User: My target is a chalcone isomerase family protein from Endozoicomonas, possibly just one domain of it: MCSNTKFDYNSGFWDIYEAQLKTPSGHYDVVDKPVDTDLALLIDYRRKISKKRLLSATEEQWVHLGVSREDRKRWIQELSKIWKGVREGDRLVFVLSASGGRFFFGRQFLGSIDDLTLARAFMDIWLSERTAYPKLRKQLIGE

The starting design is a 112-residue nanobody: EVQLVESGGGLVQAGGSLRLSCVASGITIGYLSMAWYRQPPGNERDWVATIGSFGTYYADSVKGRFTVSRDNAKNTLYLQMNSLEPEDTATYYCWDLFFDIWGQGTLVTVSS

The predicted pose of the binder on its target:
Amino acid sequence: MCSNTKFDYNSGFWDIYEAQLKTPSGHYDVVDKPVDTDLALLIDYRRKISKKRLLSATEEQWVHLGVSREDRKRWIQELSKIWKGVREGDRLVFVLSASGGRFFFGRQFLGSIDDLTLARAFMDIWLSERTAYPKLRKQLIGE
Amino acid sequence: EVQLVESGGGLVQAGGSLRLSCVASGITIGYLSMAWYRQPPGNERDWVATIGSFGTYYADSVKGRFTVSRDNAKNTLYLQMNSLEPEDTATYYCWDLFFDIWGQGTLVTVSS
């Protein structure tokens, strides 16, 4: 069976969704950085969340991770061009590849991020060793 | 709707070769990370090979014998299998990372 895993998460900002991390081989090696393998993060929302709240929550996580104000301002503007609010049952999919990131609602393409640094920083909200949610990280990577 | 359909399986003698195909519909595969998995009789599915934006990767058991590739004009993923061994007997599935969609599978039987 594919070892990509599904986890329910109930903490802080993210206690309103379920998340899954998928890898092509079904494994996530912590030695391989996200840029070294294609990744898909699937977020299934359990509640309505406005676009403004999604963006502000994302920036708060980047502040926690030490991202500069200049980068956060620029990156939030990029996400704002792509994202919309979500409702209960909506799925946001983020695919990280060597060429950057792609966002989908379900199977509907929303937009792409060509800036690989932004794409990695977004995935790092969940996968960084410094994540605000180390229990969720362990569940996502199968530890 | 997205569908993946495998073909090209069959009976082959040890040492032989087969080429599997996976035709995708409802999605363009050129930007995807796709993989081949196999399920030996009575066992779990095992990862075989991946083609994605970082290149190709293989399980140790098939490295040097199997080659994954794709033809974007035909929207088709391939698995070239050479030097086949009886332990390669399995149902082979293609899989798409993006939508988490599996094909129906194609049976490969390698006889002694």

How does it sit on the target?

Model: All structures and binding outcomes here come from computation, not measurement. Numbering runs sequentially along each chain, without an antibody scheme.

In CDR2, S53 hydrogen-bonds to target D38 and the backbone of A98, while F54 lies across the target loops carrying V35 to D38, S97 and A98. S33 in CDR1 also bonds to target D38. In CDR3, W95 and L97 rest against target T23 and P24, F98 against V95 and F104, and F99 and I101 against R107, while D100 forms a salt bridge with target K22. Framework residues Y37, R45 and W47 reach the target's N-terminus and its P24 to G26 loop.

User: What happens in the first round, with F98Y and D100E?

Model: Predicted binding is improved, and this becomes the working design. The pose shifts: Y98 keeps target V95 but trades F104 for K22 and A40. The longer E100 preserves the salt bridge to target K22, and S33 lets go of target D38. An aromatic ring and an acid plausibly suit lysine's greasy stem and charged tip, but neither mutation can be credited alone.

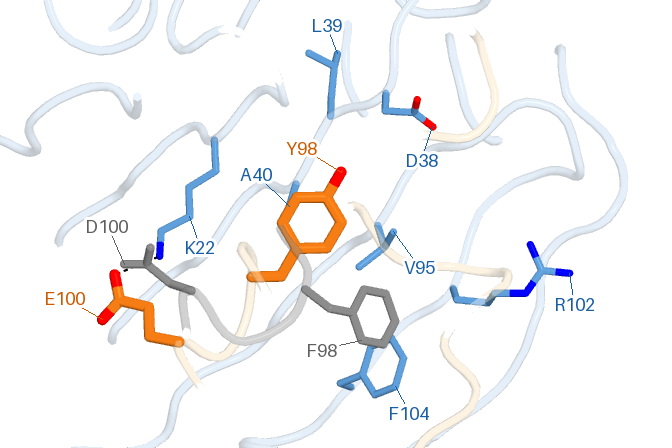
F98Y and D100E near target K22, A40, V95 and F104, with old side chains gray, new ones orange and target residues blue. Each close-up shows one of several predicted models, with close polar atoms joined by dashes; the text counts only contacts that most of the models share.

User: And L97I, also in CDR3?

Model: Predicted binding is improved, so I97 joins the working design. L97 touches target T23 and bonds to K22 through its backbone, whereas I97 only grazes that stretch. The contacts don't explain the gain; a beta-branched side chain might help shape the loop.

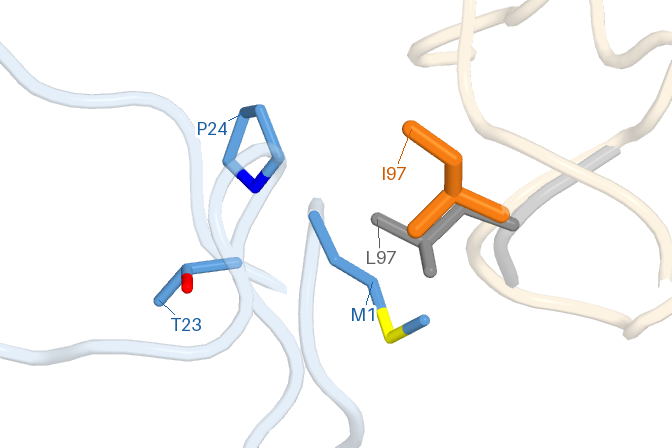
L97I beside target T23 and P24.

User: What about Y31D with F99L?

Model: That pair leaves predicted binding reduced. In the working design, Y31 of CDR1 lies against target R102, F104 and F109. In a shifted pose, D31 instead forms a salt bridge with R102 and hydrogen bonds to the target's S97 to S99 loop. The binder's L99 keeps target V93 and F104 but loses R107. The new polar bonds may not repay the lost aromatic contact, though either mutation could be responsible.

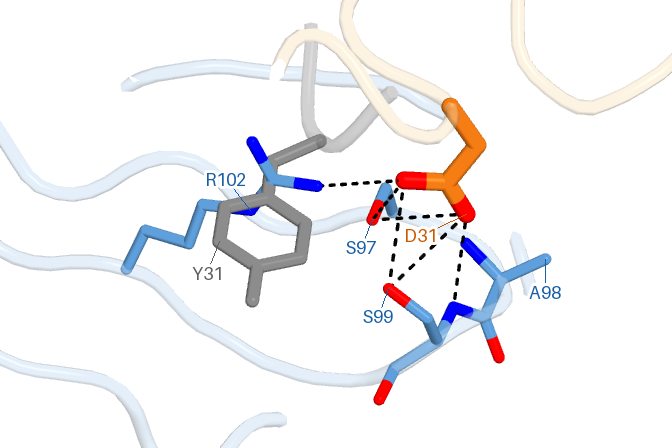
Y31D near target S97, A98, S99 and R102, with the old binder laid onto the new pose.

User: How do Y31S and S33R fare?

Model: Predicted binding is greatly reduced. The small S31 leaves both target phenylalanines and hardly reaches R102. Binder position 33 moves from target P24 to a salt bridge with D38, and the pose shifts. Again, a new charge pair does not rescue a design lacking the tyrosine.

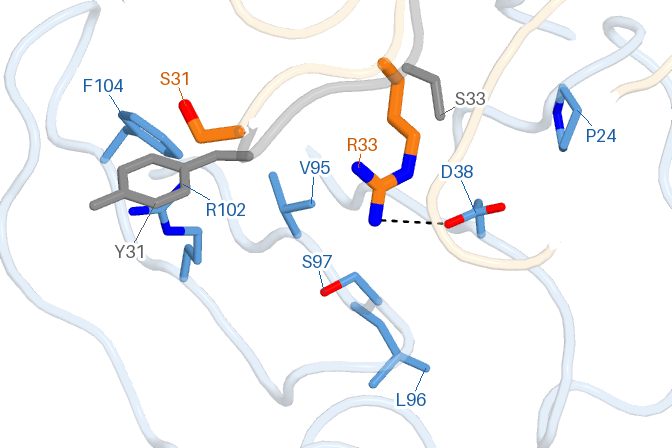
S33R and Y31S near target P24, D38, R102 and F104.

User: Suppose the mutations are Y31V and L32M.

Model: Here too, predicted binding is sharply reduced. V31 retains only target R102. Its neighbour M32 settles against target F104, which L32 merely brushes, but neither takes over F109. Valine is probably too short to span the patch, although methionine may share the blame.

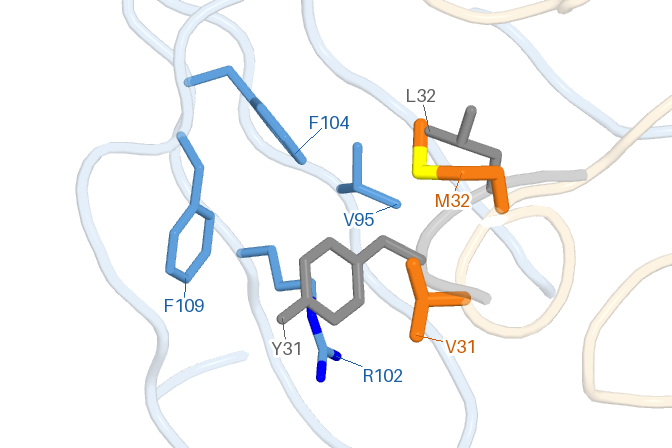
Y31V and L32M beside target R102, F104 and F109.

User: What does F99L do by itself?

Model: It leaves predicted binding heavily reduced. F99 sits against target V93, F104 and R107, a mostly hydrophobic surface suited to a ring. The leucine variant has no reliable placement on the target, so there are no new contacts to interpret.

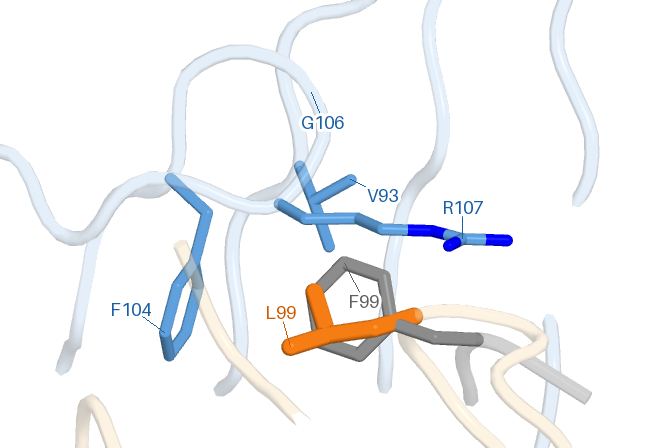
F99L near target V93, F104 and R107.

User: And Y31D combined with F54N?

Model: Predicted binding is reduced by a wide margin. D31 again pairs with target R102 in a shifted pose. In CDR2, N54 only skims target D36 and T37, where phenylalanine covers both loops, and the binder's S53 loses hydrogen bonds to target D38 and A98. The broad ring may help seat that serine.

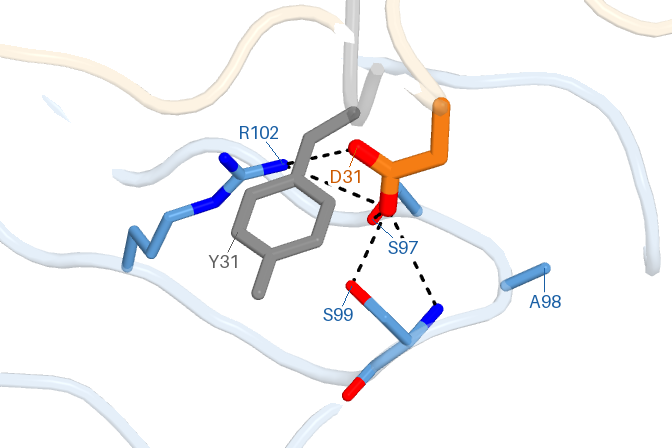
Y31D near target S97, S99 and R102, with the old binder laid onto the new pose.

User: What about F54Y?

Model: Predicted binding is essentially unchanged, and the working design keeps F54. Tyrosine covers the same target residues and adds a hydrogen bond to the backbone of V35. The hydroxyl seems tolerated, but its bond may only replace one with water.

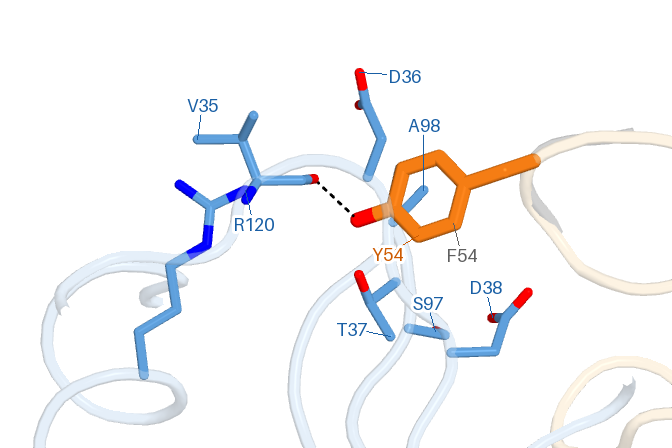
F54Y among target V35 to D38, S97 and A98.

User: How does Y31L do alone?

Model: Predicted binding is strongly reduced. L31 loses target F104 and F109 and scarcely meets R102, and the pose shifts, bringing framework W47 onto target P24 and S25. This isolates position 31: hydrophobicity is apparently not enough, and a flat ring probably fits the arginine and phenylalanines better.

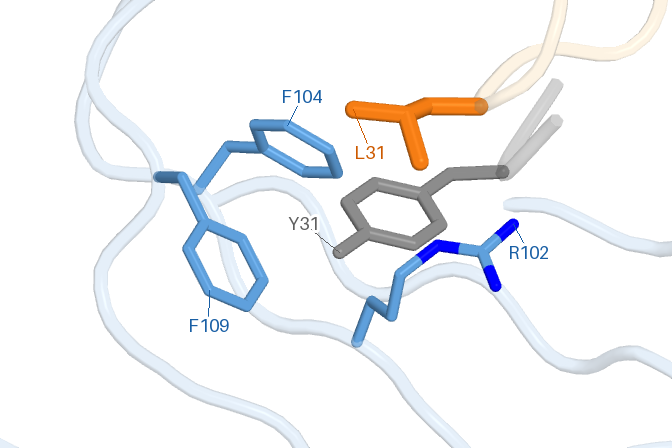
Y31L facing target R102, F104 and F109.

User: And G52R, in CDR2?

Model: Predicted binding is greatly reduced. G52 lies at the edge of target D38, so a salt bridge might seem possible, but the variant yields no trustworthy pose. Arginine may not fit, or the loop may need glycine's backbone freedom.

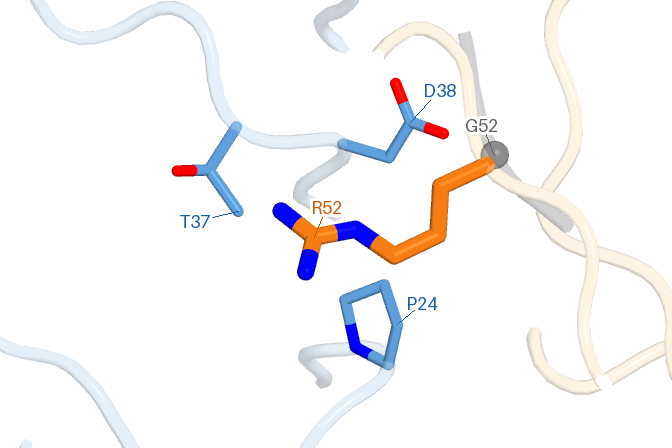
G52R near target P24, T37 and D38.

User: What comes of S53I with Y98G?

Model: Predicted binding is severely reduced, and the complex cannot be placed with confidence. Isoleucine lacks the hydroxyl that S53 offers to target D38 and A98. Glycine removes the binder's ring from target K22, L39, A40 and V95. Either loss could be enough.

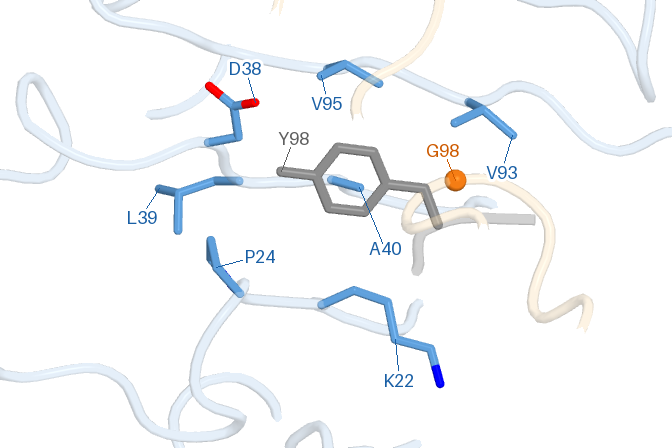
Y98G near target K22, L39, A40 and V95.

User: How about Y31K?

Model: With lysine there, predicted binding is reduced, though less than with leucine. K31 leaves target F104 and F109 and only grazes R102, and the pose shifts. Like charges may repel, but the missing ring is what both variants share.

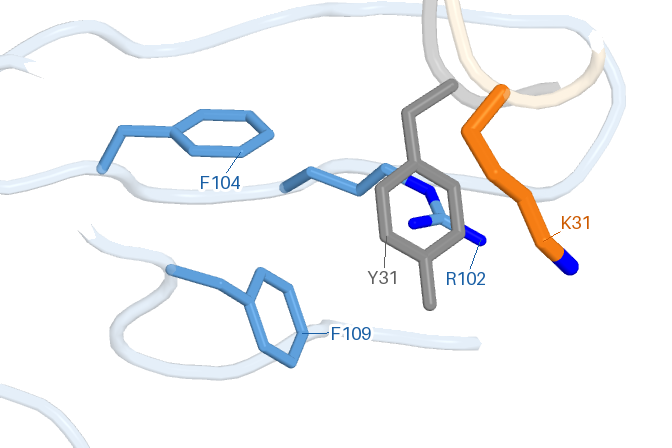
Y31K facing target R102, F104 and F109.

User: And F54M together with F99Y?

Model: Predicted binding is greatly reduced, with no dependable pose. Methionine removes the flat surface covering target D36 to D38, while tyrosine could bring a hydroxyl into the hydrophobic patch at target V93 and F104. Their effects cannot be separated.

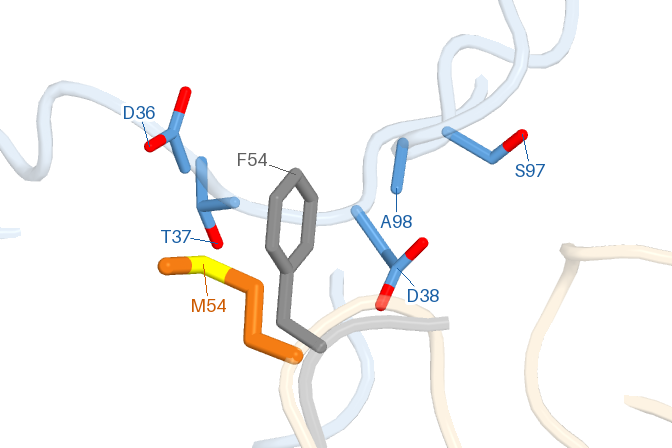
F54M near target D36 to D38, S97 and A98, with the variant laid onto the earlier design's pose.

User: What about S33N and F99W?

Model: They leave predicted binding much reduced. N33 moves from target P24 to D38. W99 keeps the phenylalanine's partners and adds target G106, but the pose shifts and the binder's Y31 loses target F109. The larger ring may push the binder out of register, though N33 could too.

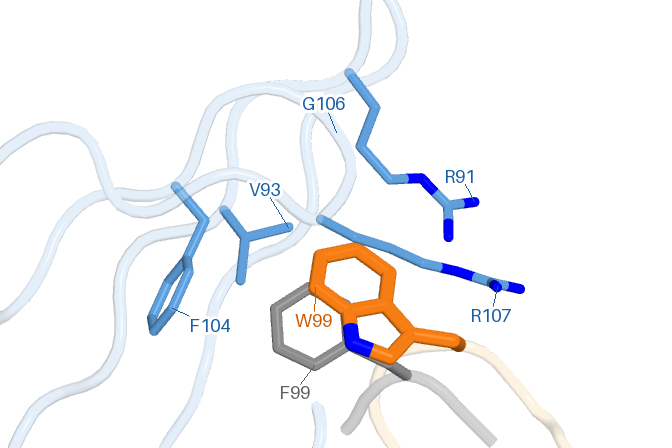
F99W against target V93, F104, G106 and R107.

User: And L32T with F99L?

Model: Predicted binding is greatly improved, making this the working design. T32 has no lasting target contact, where L32 brushes F104. L99 keeps target V93, F104 and R107 and adds a hydrogen bond from its own backbone to R107. Nearby, E100 gains a salt bridge with target R91, and the backbone bond to target K22 passes from Y98 to I97.

F99L alone sharply reduces predicted binding, so T32 makes the difference in this pairing. It may give CDR3 room to settle, but the contacts don't show how, and L32T alone is untested.

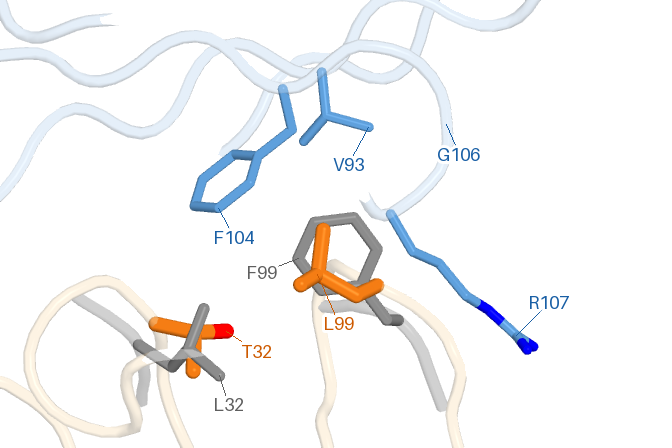
F99L and L32T near target V93, F104 and R107.

User: Which design is best overall?

Model: That one, carrying L32T, L97I, F98Y, F99L and D100E. Its predicted binding is greatly improved over the start, and its interface is modelled with confidence.

Its sequence is: EVQLVESGGGLVQAGGSLRLSCVASGITIGYTSMAWYRQPPGNERDWVATIGSFGTYYADSVKGRFTVSRDNAKNTLYLQMNSLEPEDTATYYCWDIYLEIWGQGTLVTVSS

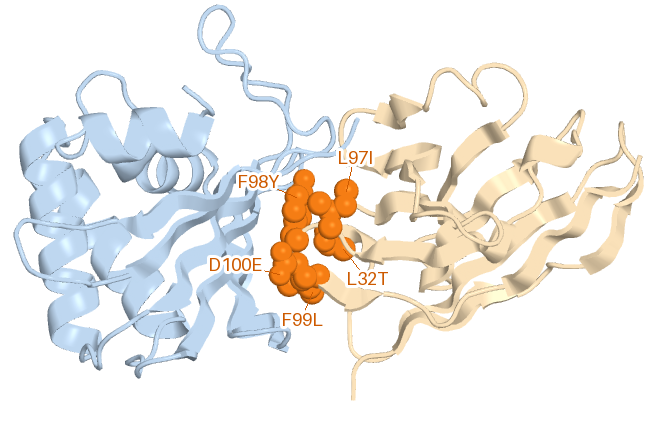
The whole final complex, with the target pale blue, the binder pale orange and side chains that differ from the start as orange spheres.

User: So what does this target want from a binder?

Model: The predictions favor an aromatic ring at binder position 31, against target R102 and F109, and phenylalanine or tyrosine at 54, across the loops holding target D38 and A98. Beside that ring, they favor keeping G52 small and retaining S53, which hydrogen-bonds to both loops.

In CDR3, they favor isoleucine at 97, tyrosine at 98 against target K22, A40 and V95, and glutamate at 100 between target K22 and R91, though the latter two are only introduced together. Position 99 suits a hydrophobic side chain against target V93, F104 and R107, with leucine favored only alongside T32.

They disfavor replacing Y31 with small, aliphatic or charged residues, and putting arginine at 52. Variants that remove the ring at 54 or 98, or enlarge the side chains at 33 or 99, also fare poorly, though always with a second mutation present. Above all, they caution against trading aromatic contact for an extra salt bridge.